# Editing a nanobody against a RelE/StbE toxin

The surface this nanobody covers is mostly helical, mixing hydrophobic side chains with lysines and glutamates, and extends onto a strand near the N-terminus. It belongs to a bacterial mRNA interferase toxin of the RelE/StbE family, from a type II toxin-antitoxin system. All structures and verdicts on binding here are computed, not measured.

Target: MFQIRFLEKANHQLKKLEKNKTYKIQFKAVVKALAYLEQNPKHPSLKTHRYSGFSFVKKQVFEAYAQNHTSGAYRIFWYYGENNTIVIISITAHP

Starting nanobody: QVQLQESGGGLVQPGGSLRLSCAASGTIISETLMGWYRQAPGKERELVASISSRAILLYAESVEGRFTISRDNVKNTLYLQMNSLKPEDTAMYYCRDFLTSSWGQGTQVTVSS

Folding the sequences together gives this model.
């Protein structure tokens, strides 16, 4: 099981998403996706794949989906850190 | 340093109830994302319920309608009320602070006739 660490931007985005009552379903989907990420980043519902953005990150970045059974899924951008860690870069509807 | 201490586990008959507690220090549970996980023998640890700082609740489908997550912000304590317990609820239950990735040591719940 991985440890999860949030970069400052991702932490703010998660808290901002939480505060918006209109996006309650999306927030719950993100929490569920984070739980899948820490257990198994290859969980089928995450649709994990390589992502070429975030050039300041010197490791391979991955994109995972927070599936909510609607047309607009939030995305979780992350990379493998040290000591069995997943580092969350960004949590957003649009990259 | 974050410390989480679970209690309230035990042996209970099917249909029974238990209330788990998680006393927290080194973190303010009303300002973070808190959750309960469980791990049955031979299975992966799974999220059971979570409560956000703004009290947005999430439940696993298998426990929806039977389990209730809550907190006491004065005591800095997280709770899980478990009703209508089933043998498949038998597991070690863990308290979690998501934002610090901190775990408690767990409390055993055993549901058997």
């Amino acid at each position: 099981m991985f440890q999860i660490r949030f970069l400052e931007k991702a932490n703010h985005q998660l808290k901002k998403l939480e505060k918006n009552k209109t996006y309650k379903i999306q927030f719950k989907a993100v929490v569920k996706a984070l739980a899948y990420l820490e257990q198994n980043p290859k969980h089928p519902s995450l649709k994990t794949h390589r992502y070429s953005g975030f050039s300041f990150v010197k490791k391979q970045v991955f994109e995972a989906y927070a599936q909510n059974h609607t047309s607009g899924a939030y995305r979780i951008f992350w990379y493998y850190g040290e000591n069995n860690t997943i580092v969350i870069i960004s949590i957003t509807a649009h990259p | 340093q974050v410390q989480l201490q679970e209690s309230g586990g035990g042996l209970v008959q099917p249909g029974g109830s238990l209330r788990l507690s998680c006393a927290a220090s080194g973190t303010i549970i009303s300002e973070t994302l808190m959750g309960w996980y469980r791990q049955a023998p031979g299975k992966e640890r799974e999220l059971v319920a979570s409560i956000s700082s703004r009290a947005i609740l999430l439940y696993a489908e298998s426990v929806e309608g039977r389990f209730t997550i809550s907190r006491d912000n004065v005591k800095n304590t997280l709770y899980l009320q478990m009703n209508s317990l089933k043998p498949e609820d038998t597991a070690m239950y863990y308290c979690r602070d998501f934002l610090t990735s901190s775990w408690g040591q767990g409390t055993q719940v055993t549901v058997s006739s």

Numbering is sequential along each chain, with no antibody scheme. Edits are always to the binder, and each variant is built from and compared with the best design so far, called the reference.

## Variant 1

Problem: How does L57I/S101N affect the predicted favourability of binding?

Solution: It is essentially unaffected. In CDR2, I57 only grazes target K28, where L57 makes a backbone hydrogen bond. In CDR3, N101 brushes target Q3 and loses serine's hydrogen bond to the target I4 backbone. Neither bond seems essential, and the starting design remains the reference.

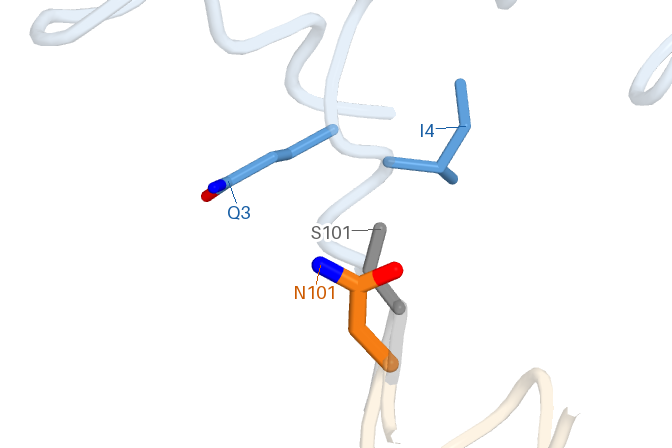
S101N beside target Q3 and I4, with the old side chain gray, the new one orange and target residues blue. Each close-up shows one of several predicted models, with close polar atoms joined by dashes; the text counts only contacts that most of the models share.

## Variant 2

Problem: How is S50Q/R54K expected to compare with the reference?

Solution: It probably underperforms. In the reference's CDR2, S50 skims target V31, while R54 lies against target E18 and K19 and hydrogen-bonds to E18 through its backbone. The variant has no reliable pose. Lysine keeps the positive charge, so the larger glutamine at 50 may be the trouble.

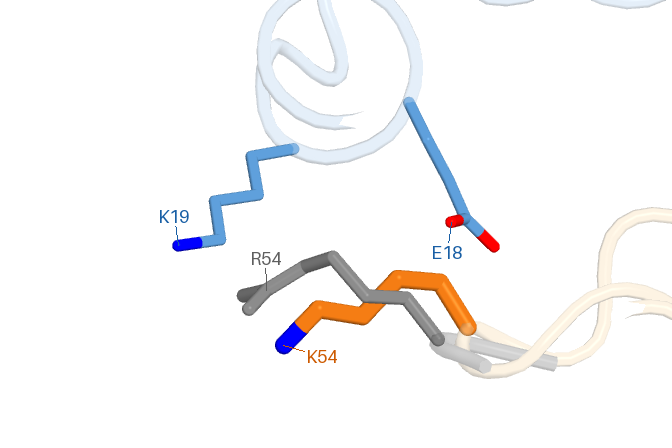
R54K with target E18 and K19.

## Variant 3

Problem: Is S52N/I56T predicted to retain less affinity than the reference?

Solution: Yes, far less. Binder S52 hydrogen-bonds to target E18 and sits against F27, while I56 rests on target K24, F27 and K28. The variant cannot be placed with confidence. Asparagine may be too large for the serine site, and threonine offers less hydrophobic surface.

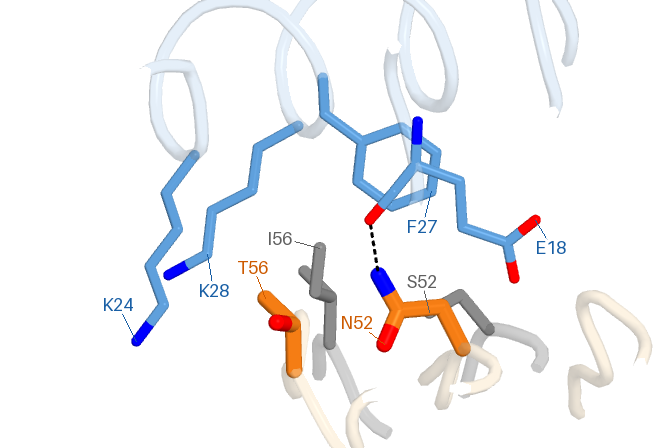
I56T and S52N among target E18, K24, F27 and K28.

## Variant 4

Problem: Is S50D/R54A predicted to be worse at binding than the reference?

Solution: Yes, worse, and its pose is uncertain. Alanine removes the long side chain lying on target E18 and K19, and aspartate brings a charge to a position beside hydrophobic target V31. Either could be costly.

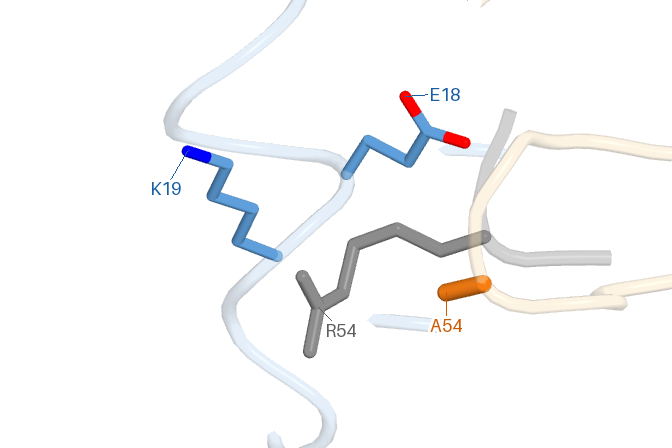
R54A near target E18 and K19.

## Variant 5

Problem: Is L57I/F98Y a stronger or weaker predicted binder than the reference?

Solution: Neither, it is about on par. I57 again loses the backbone bond to target K28. In CDR3, F98 leans on target V31, whereas Y98 lightly touches I4, F6, V31, L34, A35 and E38. The added hydroxyl finds no hydrogen-bond partner on the target, and the reference stands.

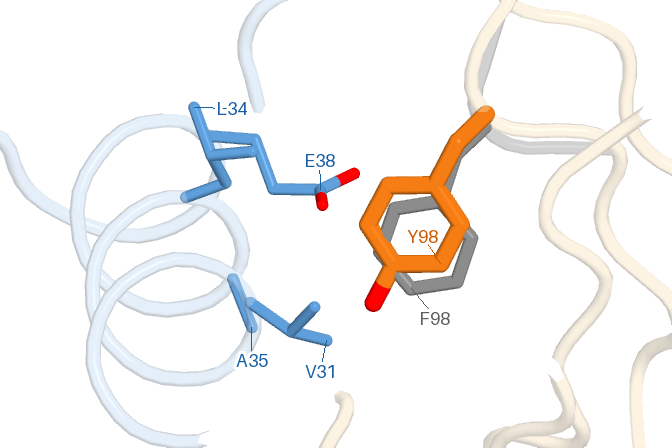
F98Y facing target V31, L34, A35 and E38.

## Variant 6

Problem: What does S50Y/L57Y do to the computed favourability of binding?

Solution: It goes down. Y50 presses on target V31, which serine only skims, and Y57 keeps the backbone bond to target K28. However, binder framework residue L47 loses contact with target A35. The added bulk may lift the framework off the helix.

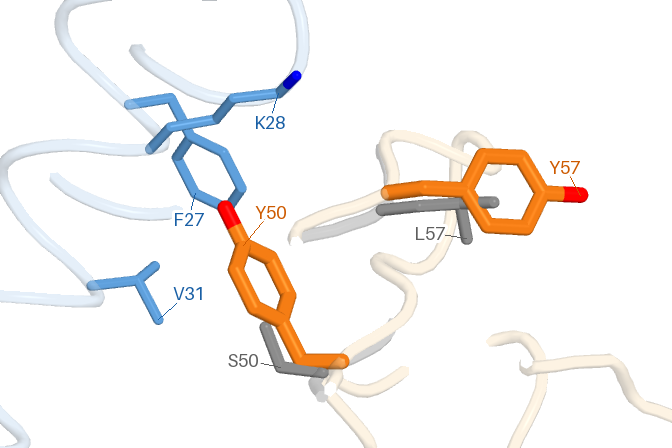
S50Y and L57Y with target F27, K28 and V31.

## Variant 7

Problem: How should R54E/R96Q fare against the reference, by prediction?

Solution: It probably outperforms it by a wide margin. E54 keeps arginine's contacts with target E18 and K19 and adds a salt bridge to K19, plausibly turning repulsion into attraction. In CDR3, Q96 replaces arginine's salt bridge to target E38 with a hydrogen bond, and binder Y37 stops packing against E38. Neither edit is tested alone, and both carry forward in the new reference.

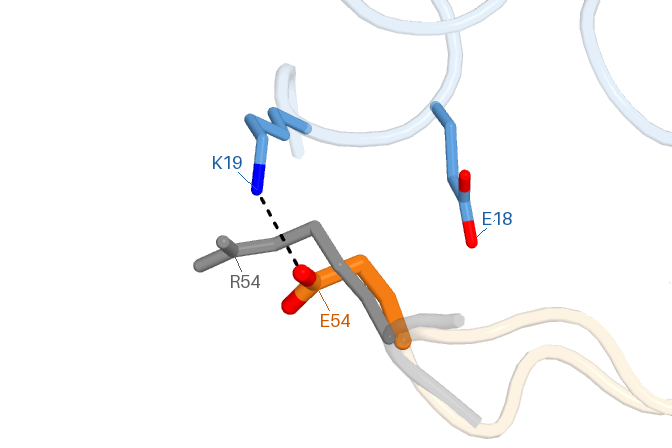
R54E beside target E18 and K19.

## Variant 8

Problem: Does S53L/L99D retain less predicted affinity than the reference?

Solution: Yes, much less, and no dependable pose emerges. In the reference, S53 of CDR2 makes both backbone and side-chain hydrogen bonds with target E18, and L99 of CDR3 rests on target F6. Leucine may crowd E18, while aspartate is a poor partner for an aromatic ring.

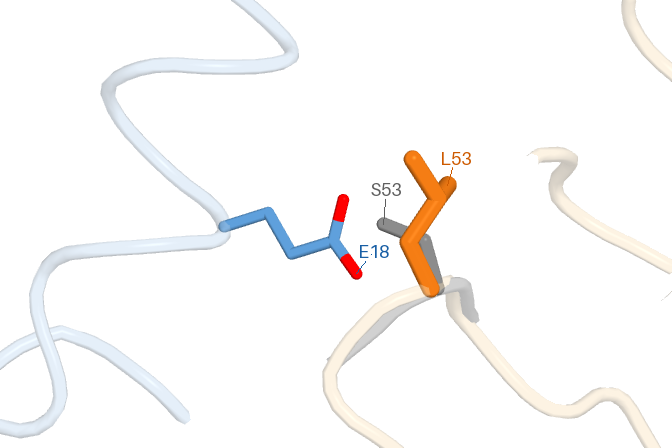
S53L next to target E18.

## Variant 9

Problem: Is L58R/S101P expected to bind worse than the reference?

Solution: Yes, far worse, with no trustworthy pose. Binder L58 covers target K28 and V31, and S101 touches target Q3 and bonds to the I4 backbone. Arginine brings positive charge to a lysine-rich helix, and proline lacks a hydrogen-bond donor and may distort CDR3.

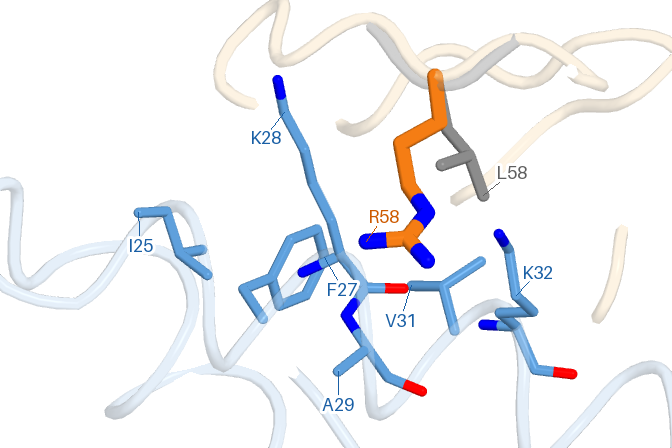
L58R, laid onto the earlier design's pose, with target F27, K28, V31 and K32.

## Variant 10

Problem: Is L57Q/L58S modelled as a stronger or weaker binder than the reference?

Solution: Weaker. Q57 preserves the backbone bond to target K28. S58 still meets K28 but, unlike leucine, misses target V31. Binder F98 gains contact with target A35, apparently too little to offset the lost hydrophobic cover.

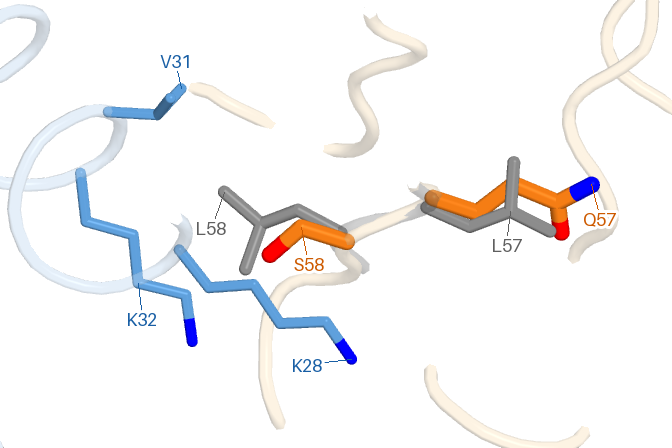
L58S and L57Q along target K28, V31 and K32.

## Variant 11

Problem: How does predicted binding favourability respond to L58A/L99V?

Solution: It drops sharply. A58 keeps target K28 but gives up V31, and V99 only brushes target F6 and N11, where leucine sits firmly on F6. Both side chains remain nonpolar, which suggests that reach matters as well as hydrophobicity.

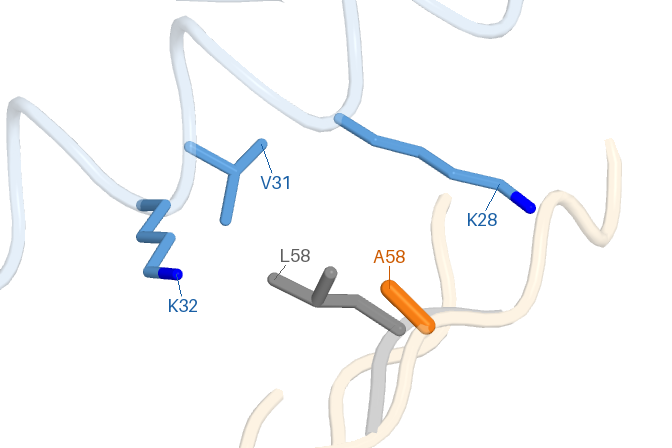
L58A opposite target K28, V31 and K32.

## Variant 12

Problem: How is L33V/S52Y expected to perform beside the reference?

Solution: It probably falls far short, and its placement is unresolved. In the reference, L33 of CDR1 contacts target V31, and S52 nestles against target E18 and F27, bonding to E18. Valine may be too short for the first site, and tyrosine too bulky for the second.

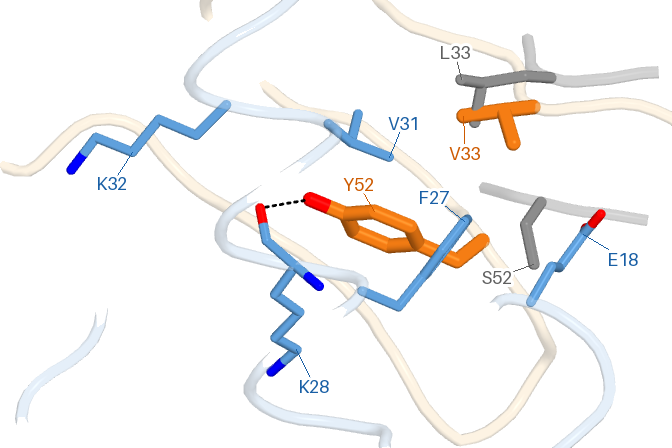
S52Y and L33V with target E18, F27 and V31.

## Variant 13

Problem: Is S53A/F98M computed to hold less affinity than the reference?

Solution: No, it holds much more. A53 loses serine's side-chain bond to target E18 but keeps the backbone one. F98 contacts target I4, F6 and L34 in the reference, whereas M98 settles on V31, and binder S101 gains a hydrogen bond to target E38. Flexible methionine may let CDR3 seat better, though the contacts do not clearly explain so large a gain. Both edits enter the new reference.

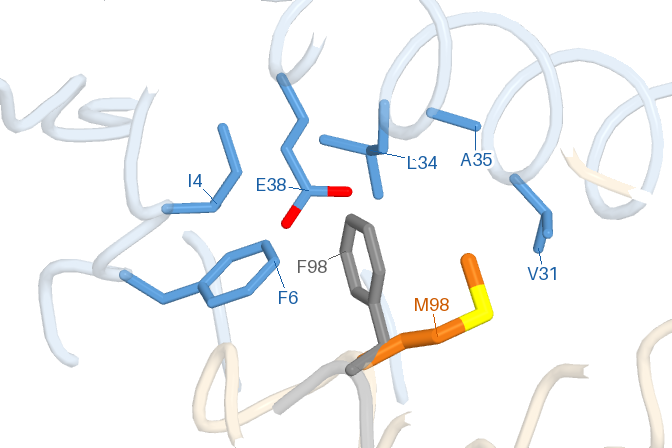
F98M among target I4, F6, V31, L34 and E38.

## Variant 14

Problem: Does I56Q/L58F come out worse than the reference in predicted binding?

Solution: Yes, worse. Binder I56 spans target E18, K24, F27 and K28. Q56 bonds to the E18 backbone but packs only against F27. F58 keeps target K32 and loses leucine's contact with V31. One new hydrogen bond seems a poor exchange for that nonpolar contact.

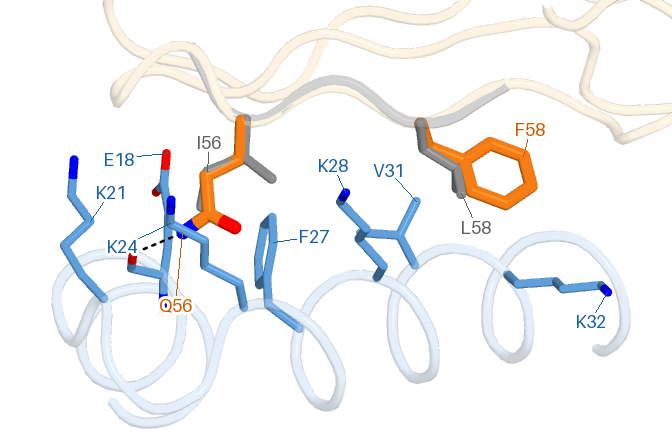
I56Q and L58F with target E18, K24, F27, K28, V31 and K32.

## Variant 15

Problem: Is L99I/T100S expected to be a stronger or weaker binder than the reference?

Solution: Neither, the two are about level. I99 rests on target F6 as leucine does, so an equally large aliphatic side chain appears to serve. Binder position 100 stays marginal, grazing target I4 as threonine and Q3 as serine. The reference is unchanged.

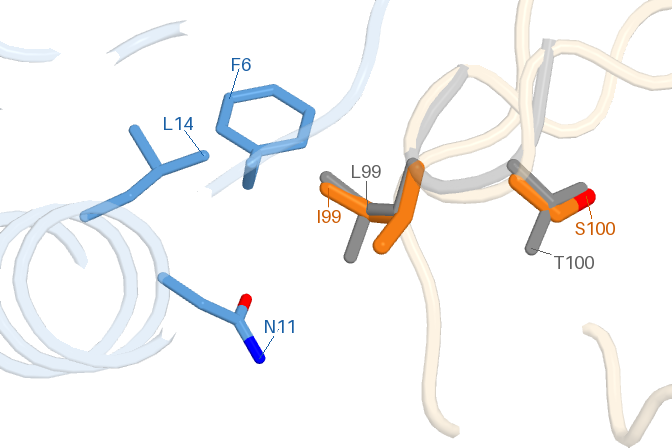
L99I and T100S with target F6, N11 and L14.

## Variant 16

Problem: How does S52F/L58I change the modelled favourability of binding?

Solution: It falls steeply, and the pose is unreliable. Phenylalanine cannot make serine's hydrogen bond to target E18 and may collide with F27. Isoleucine branches differently from the leucine covering target V31 and K32. Every variant replacing S52 lacks a credible pose, which casts suspicion on that edit.

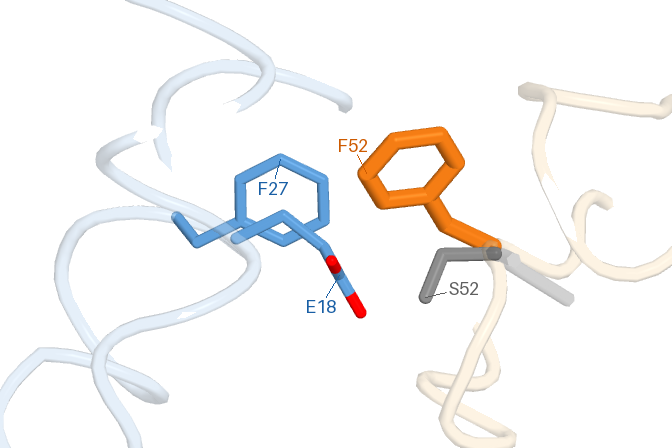
S52F against target E18 and F27.

## Variant 17

Problem: How is E54N/S101F predicted to measure up to the reference?

Solution: It probably does far worse. N54 adds a hydrogen bond to target E18 but loses glutamate's contact with K19. F101 lies on target I4, F6 and E38, giving up serine's bonds to I4 and E38. Binder L58 also leaves target K32, and L99 leaves F6, so the new ring may be displacing useful contacts.

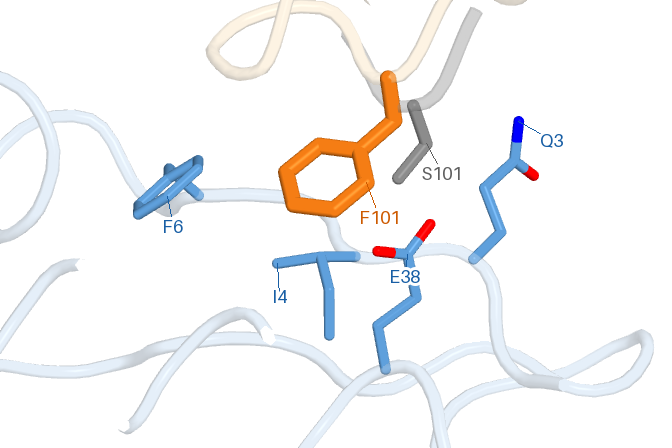
S101F with target Q3, I4, F6 and E38.

## Variant 18

Problem: Does Q96N/M98I keep less predicted affinity than the reference?

Solution: Yes, it keeps less. N96 still hydrogen-bonds to target E38, but I98 loses methionine's contact with target V31 and only skims F6. Binder S101 also loses its bond to E38. The shorter side chains may seat CDR3 less well.

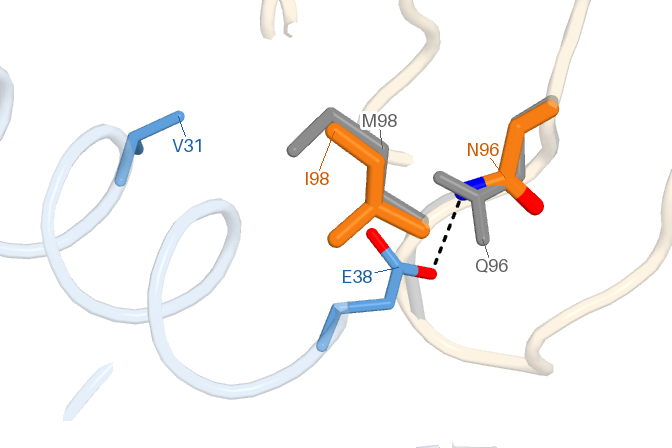
Q96N and M98I near target V31 and E38.

## What this target wants

The best design is variant 13, which carries S53A/R54E/R96Q/F98M. It is predicted to bind far better than the start, with a confidently modelled interface.

Final nanobody: QVQLQESGGGLVQPGGSLRLSCAASGTIISETLMGWYRQAPGKERELVASISAEAILLYAESVEGRFTISRDNVKNTLYLQMNSLKPEDTAMYYCQDMLTSSWGQGTQVTVSS

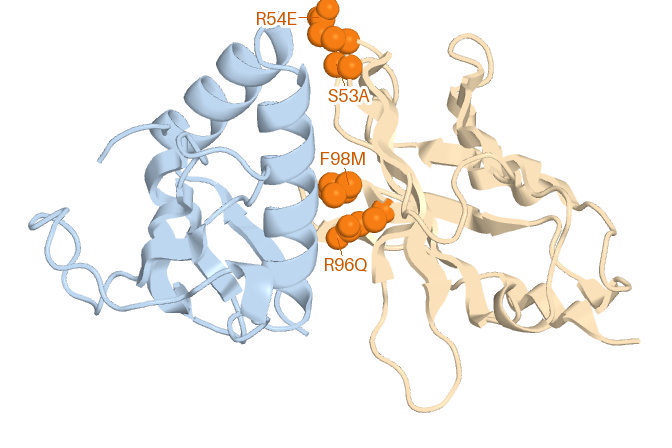
The whole final complex, with the target pale blue, the binder pale orange and side chains that differ from the start as orange spheres.

Because edits come in pairs, preferences at single positions are inferences. The predictions favor hydrophobic cover over the target's helical face: binder L33, L58 and M98 on V31, I56 on F27 and the neighbouring lysines, and framework Y37 and L47 on A35. Target F6 suits leucine or isoleucine at binder position 99, while binder R45 and W103 flank target M1.

Around target E18, they favor small side chains, serine at binder position 52 and alanine at 53, followed by glutamate at 54. That glutamate lies against target K19, although the salt bridge is absent from the final model. At target E38, neutral hydrogen-bond partners suffice: binder Y37, Q96 and S101.

The predictions argue against enlarging binder positions 50, 52 or 53, making 56 polar, replacing L58, shrinking or charging 99, and putting proline or phenylalanine at 101.